# A nanobody against the YjcQ family protein of Lentibacillus

Target: MGFSRRKLRYSIIKEFDKGERPTHETFGVNQEDYVKFLRELQDDGYITGITFTKTSLLGRPRPTPLGEKYVDENSPLARSYRTAKELRDWIRL

Starting nanobody, numbered sequentially along the chain: QVQLVESGGGLVQVGGSLRLSCVVSGSIFGGFSIGWYRQAPGKRREMVADIFSGGDTDYAGSVKGRFTISRDNAKKTSYLQMNNVKPEDTGVYYCRLGRRSRYWGQGTQVTVSS

A model of the two together, with the target as the first chain:
Amino acid sequence: MGFSRRKLRYSIIKEFDKGERPTHETFGVNQEDYVKFLRELQDDGYITGITFTKTSLLGRPRPTPLGEKYVDENSPLARSYRTAKELRDWIRL
Amino acid sequence: QVQLVESGGGLVQVGGSLRLSCVVSGSIFGGFSIGWYRQAPGKRREMVADIFSGGDTDYAGSVKGRFTISRDNAKKTSYLQMNNVKPEDTGVYYCRLGRRSRYWGQGTQVTVSS
Repeated sequence: MGFSRRKLRYSIIKEFDKGERPTHETFGVNQEDYVKFLRELQDDGYITGITFTKTSLLGRPRPTPLGEKYVDENSPLARSYRTAKELRDWIRL
Repeated sequence: QVQLVESGGGLVQVGGSLRLSCVVSGSIFGGFSIGWYRQAPGKRREMVADIFSGGDTDYAGSVKGRFTISRDNAKKTSYLQMNNVKPEDTGVYYCRLGRRSRYWGQGTQVTVSS
């Protein structure tokens, strides 16, 4: 079962913006995909505060100013996110 | 517009108790974590406690066992119960909604006297 990369990106950044501490289970994706997505988002400058070790993730993630702008932009995606009951269901293809 | 207003600060004796309140006004509250932070003169603002939207909590080691954070979603309010206070608890206490700087309160002074 696949997932929307766009929806996953939005929801990760937005959950960190809200000060929450989601896990891969929050989004219904496997741990490997989740870590890969987190690394991509941090490398691309949307989030910060994660140290990636061989065995774990350390730190308290938060959005960058770019990430804040991304989730603040009013769009169909932002409106759809606000109506979602479960993020794992919302991001499924 | 989101506003946060802290209250309940004041003078308290060492070993005493004090309860701080943070009222959030505006359309945003649900789904956001609320954090309490403090700042002593000449020091950086430091995390004291967080409460997540699902009710889980996290505490700084220096206050664990003495302070309790809670939230009342119907009132859009967070409480910080401070028990067995120490001189090092003196400072301005701020609440924060989520992780953005624009969602801070104005602060409330807590002074612990011996």

All structures and outcomes here are computed, with each effect judged by a predicted interface score and none confirmed by experiment.

## The CDR loops around target D17 to R21

Trial 1 made G98N/R99Q/R100Y in CDR3. G98 grazed the target's D17 to G19, R99 made a backbone hydrogen bond with D17, and R100 formed salt bridges with D17 and D72. Predicted affinity fell sharply. No reliable pose emerged, perhaps because acidic target residues had lost their positive partners.

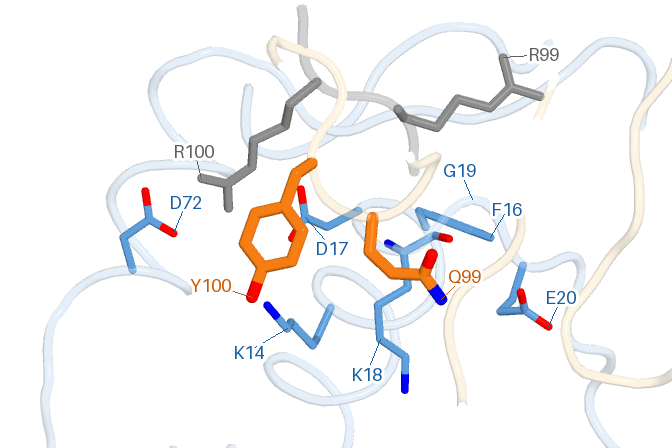
R99Q/R100Y overlaid on the starting pose near target D17 and D72, with old side chains gray, new ones orange and target residues blue. These views use one predicted model apiece and draw its polar contacts as dashes; the description keeps to bonds found in a majority of the models.

In trial 2, S33G/F52P/R100E changed R100 along with S33, which hydrogen-bonded to the target's K18 to E20, and F52, which lay against G19 to R21. The variant badly underperformed in silico. It could not be placed with confidence; glutamate would probably repel target D17 and D72, and proline could distort CDR2.

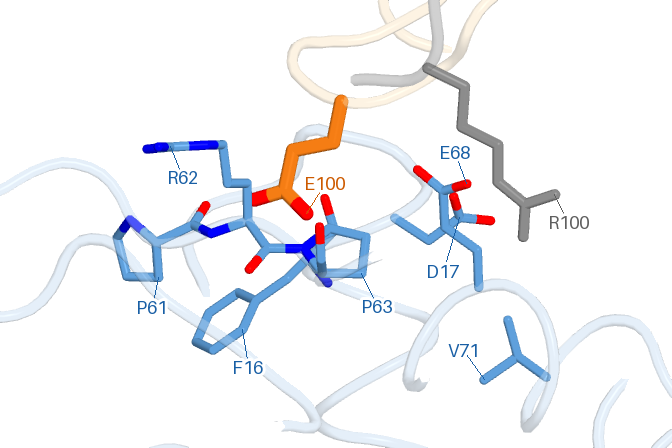
R100E overlaid on the starting pose near target D17 and E68.

Trial 3, F32M/G98A, replaced a CDR1 ring resting on target K18 and the CDR3 glycine nearby. The pair was computed to be strongly unfavorable. Its binding mode was uncertain, and the contacts offer no clear explanation for such mild substitutions.

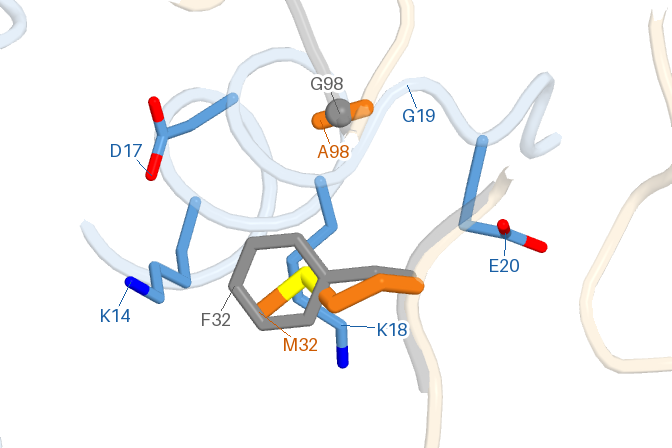
F32M/G98A overlaid on the starting pose near target D17 to E20.

Trial 4 was S53A/D58Y/G98L. In CDR2, S53 hydrogen-bonded to target E20 and D58 brushed R21, while G98 skimmed D17 to G19. The result was far inferior by the score and had no dependable pose. Alanine lacks serine's hydroxyl, and leucine may have crowded the target loop.

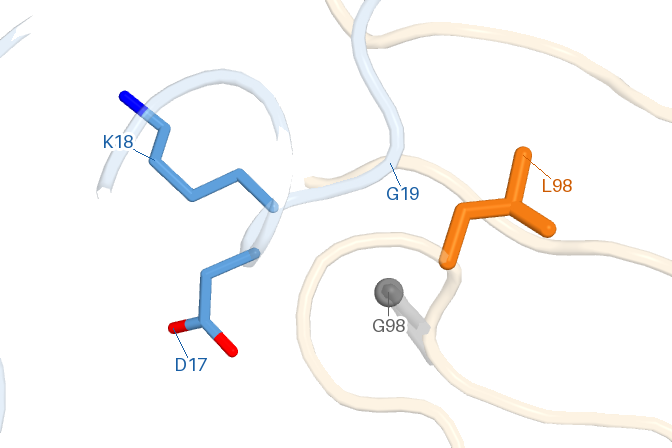
G98L overlaid on the starting pose beside target D17, K18 and G19.

Trial 5, F32Y/F52L/D58L, altered the binder's contacts with target K18, G19 to R21, and R21, respectively. Predicted affinity dropped steeply, and the complex was poorly defined. Leucine may be a poor substitute for a flat ring over target G19.

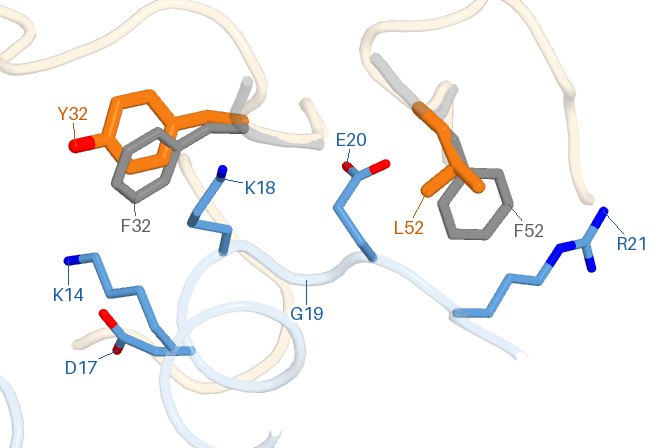
F32Y/F52L overlaid on the starting pose near target K18 to R21.

Trial 6 paired G31I/F52L, where G31 had only glanced off target K18 and E20 and F52 had covered G19 to R21. This too underperformed heavily in silico, without a settled pose. Suspicion fell on the recurring F52L, though isoleucine could also have strained CDR1.

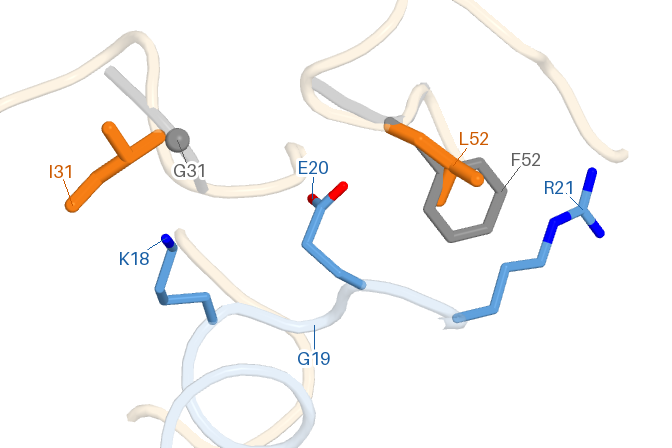
G31I/F52L overlaid on the starting pose near target K18 to R21.

Trial 7 tried G98A/S101P in CDR3, where G98 lightly met target D17 to G19 and S101 had no lasting contact. It outperformed the start in silico and became the current lead. A98 now rested on target K18, while P101 made no steady contact. R99 left target R60, a like charge, and gained a salt bridge with D17 and contact with P63, although the binder's D50 lost its bridge to R60. The methyl group and proline may have steadied the loop together; neither was tested alone.

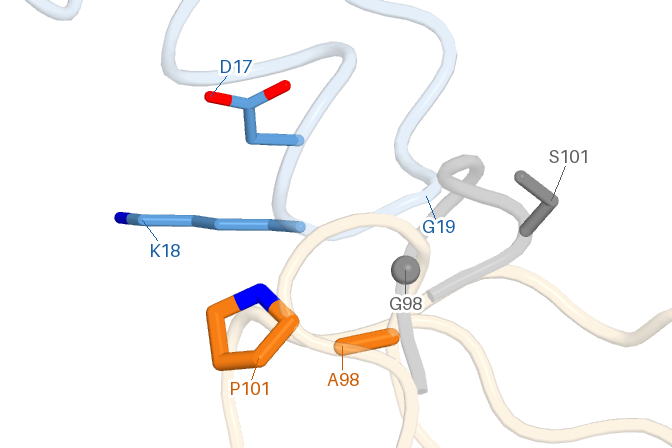
G98A/S101P beside target D17, K18 and G19.

Trial 8 introduced G31D/F52Y, at the glycine skirting target K18 and E20 and the ring over G19 to R21. It was far inferior to the current lead by the score. No convincing pose was found, possibly because the added acid sat near target E20 or the hydroxyl fitted poorly.

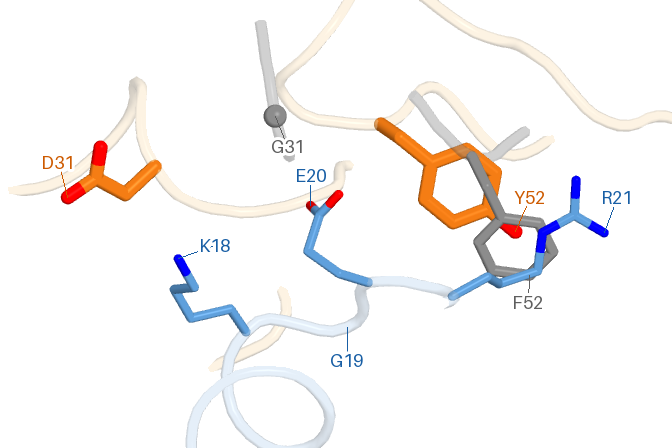
G31D/F52Y near target K18 to R21.

In trial 9, F32N/A98V changed binder residues that both leaned on target K18. Predicted affinity fell a long way, and placement became unreliable. Branched valine may be too large here, which would fit the earlier asparagine and leucine variants, but F32N confounds that reading.

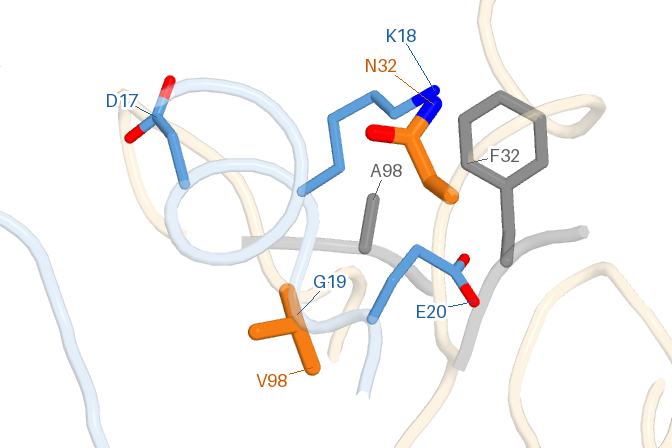
F32N/A98V near target D17 to E20.

Trial 10, F52L/S53T, replaced the CDR2 ring over target G19 to R21 and the serine bonded to E20. The swaps were computed to be highly unfavorable and gave no trustworthy pose. Threonine keeps a hydroxyl, so its extra methyl or the missing ring seems the likelier trouble.

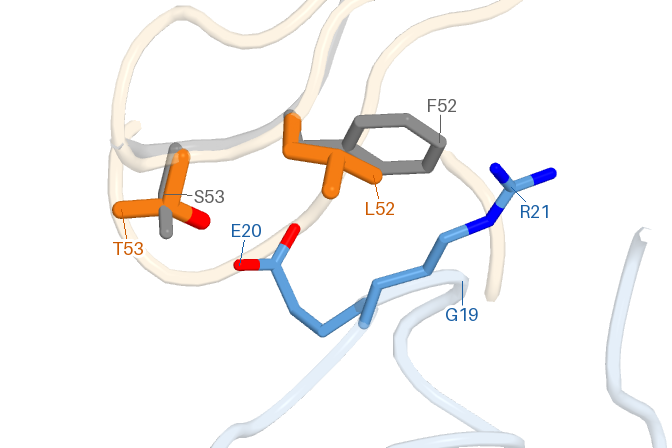
F52L/S53T overlaid on the current lead's pose near target G19, E20 and R21.

Trial 11 combined S33R/F52W/R99E. S33 and F52 met the target's K18 to R21 stretch, and R99 now bridged to D17 and E68. The variant underperformed severely in silico and could not be docked confidently. Larger side chains probably crowded the target loop, while E99 would face its own charge.

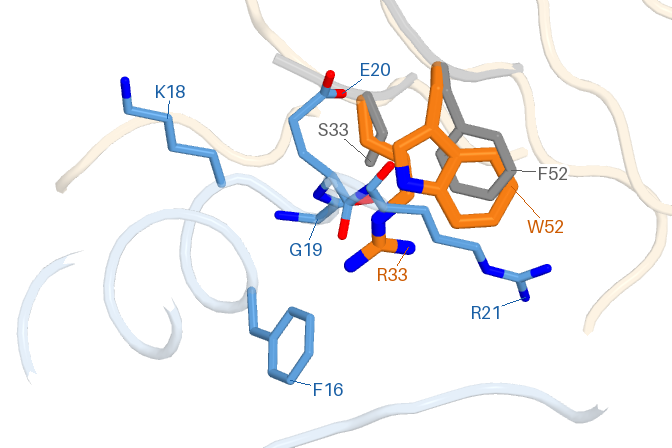
S33R/F52W overlaid on the current lead's pose near target K18 to R21.

## The flanks at target R60 and D72

Trial 12 made D58G/Y59P/R100Q. By now D58 formed salt bridges with target R21 and R60, Y59's backbone hydrogen-bonded to R60, and R100 paired with D17 and D72. Predicted affinity plunged, leaving the pose unresolved. Removing complementary charges on both flanks was a plausible cause, as was proline's constraint on the backbone.

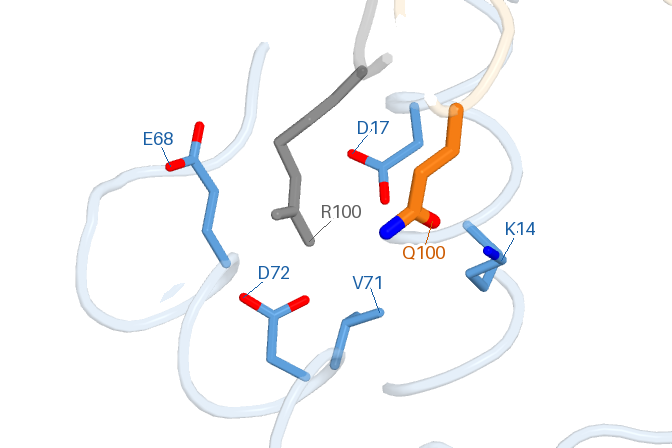
R100Q overlaid on the current lead's pose near target D17, E68 and D72.

## CDR1 and CDR2 at target E20

Trial 13, F32I/F52D, removed the rings lying on target K18 and on G19 to R21. By the score it was greatly inferior. The pose shifted: I32's backbone bonded to target E20, and D52 bridged to R21 but sat near the like-charged E20. The binder lost the S33 bond to G19, the D58 bridge to R21 and R99's packing against D17. The new salt bridge apparently could not offset these losses.

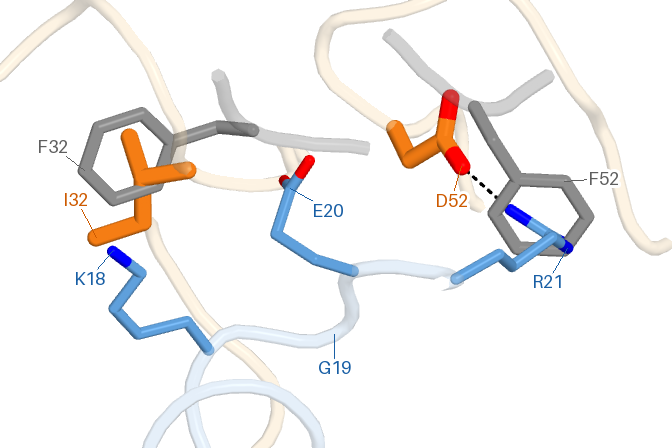
F32I/F52D near target K18 to R21.

Trial 14 was G30S/F32M/G54S. Neither glycine touched the target consistently, and F32 lay against K18. Predicted affinity rose, and all these swaps joined the current lead. M32 and S54 merely grazed target E20, and S30 made no steady contact, so the contacts do not explain the gain. The serines might have restrained the loops. F32M and G98A, unfavorable together in trial 3, now coexisted, suggesting that their effect depends on the surrounding residues.

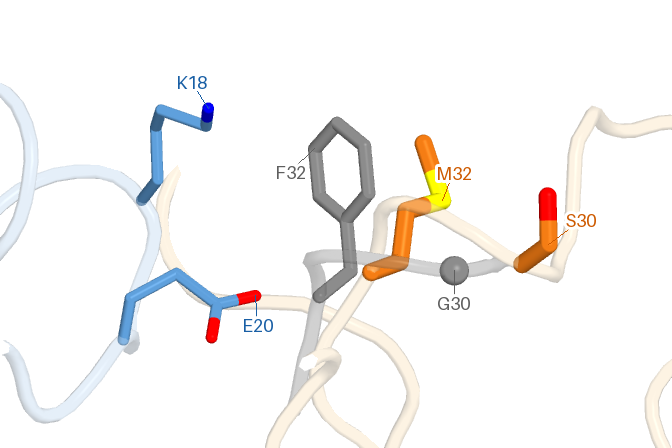
G30S/F32M near target K18 and E20.

## The charged contacts from target D17 to D72

Trial 15 tested S53T/R100Y. S53 bonded to target E20, and R100 formed salt bridges with D17, E68 and D72. The pair was computed to be very unfavorable against the current lead, with no credible pose. Tyrosine cannot balance that acidic cluster, though threonine may have contributed.

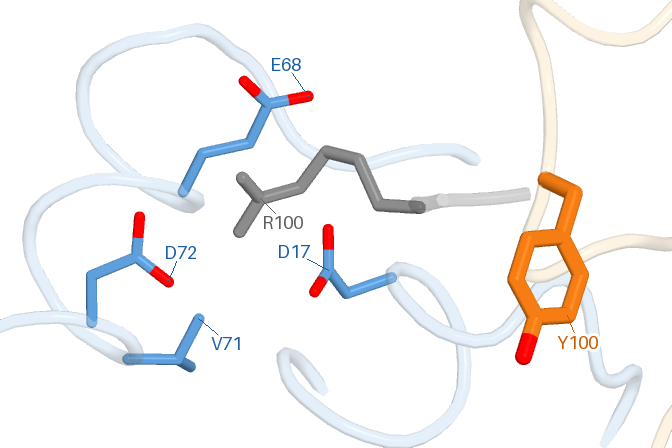
R100Y overlaid on the current lead's pose near target D17, E68 and D72.

In trial 16, G31E/F52Y/D58I changed a glycine brushing target E20, the ring over G19 to R21, and the aspartate paired with R21 and R60. Predicted affinity declined steeply. In a shifted pose, Y52 kept the ring's contacts and E31 skimmed K18 and E20, but I58 only grazed the arginines and Y59 lost its bond to R60. The missing salt bridges seem a likely cost.

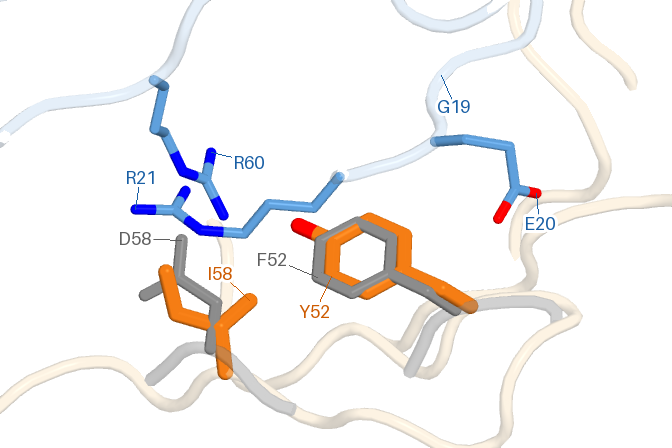
F52Y/D58I near target G19 to R21 and R60.

Trial 17, G31Y/S53Y, put large rings where G31 had brushed target E20 and S53 had hydrogen-bonded to it. It underperformed by a wide margin in silico. No firm pose emerged, perhaps for lack of room around E20.

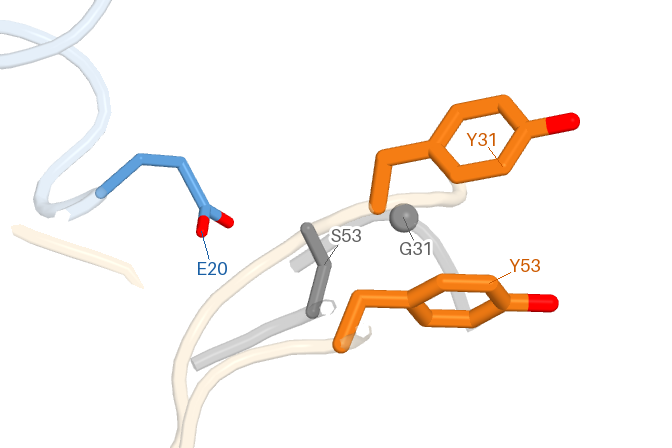
G31Y/S53Y overlaid on the current lead's pose beside target E20.

Trial 18 made F52Q/R99K. F52 covered target G19 to R21, while R99 lay along D17, G19 and P63 and bridged to D17 and E68. The variant was much inferior by the score. Q52 bonded to R21's backbone but left G19, and K99 kept a backbone bond to D17 and contact with G19 without the salt bridges. Binder D50 replaced D58 as R21's partner and S33 gained a bond to K18's backbone, while Y59 lost R60 and R100 no longer packed against D17. Charge alone may not replace arginine's reach and broad guanidinium group.

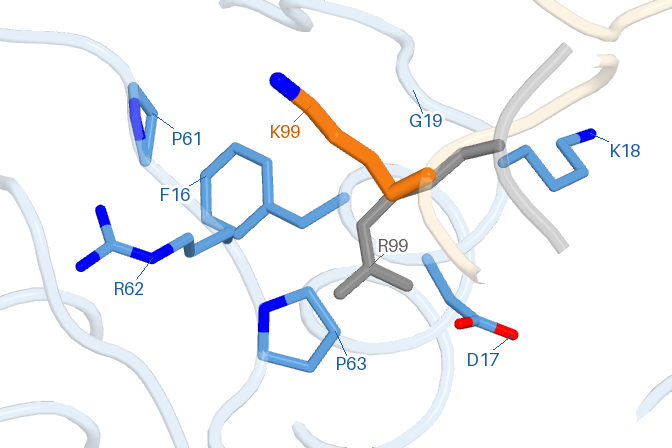
R99K near target D17, G19 and P63.

## The whole interface

The best design came from trial 14 and carried G30S/F32M/G54S/G98A/S101P. It far outperformed the start in silico, with a confidently predicted interface.

Final nanobody: QVQLVESGGGLVQVGGSLRLSCVVSGSIFSGMSIGWYRQAPGKRREMVADIFSSGDTDYAGSVKGRFTISRDNAKKTSYLQMNNVKPEDTGVYYCRLARRPRYWGQGTQVTVSS

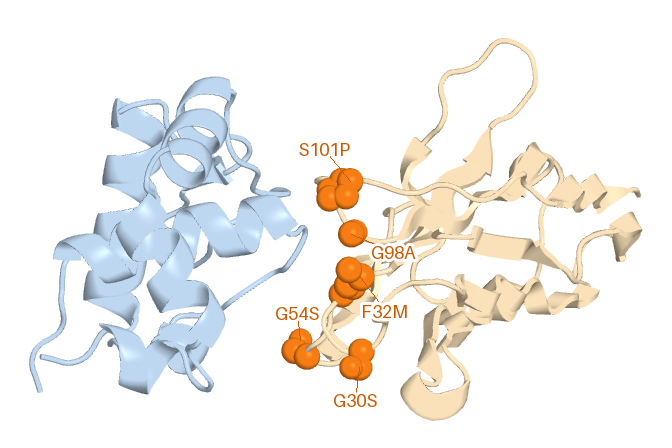
The final complex, with the target pale blue, the binder pale orange and side chains that differ from the start as orange spheres.

Because swaps always came in groups, preferences at single positions remain inferences. The predictions favor arginines at binder positions 99 and 100, facing the acidic patch of target D17, E68 and D72. Over the target's G19 to R21, they favor phenylalanine at 52, with small serines at 33 and 53 hydrogen-bonding to the G19 backbone and E20. Target R21 and R60 appear to want an acid at 58, with framework M47 and the Y59 backbone also engaging R60.

The predicted gains came from modest changes beside this core, including alanine at 98 together with proline at 101. The predictions argue against neutralizing or reversing the paired charges, replacing F52, and adding bulk at 31, 33, 53 or, beyond alanine, 98.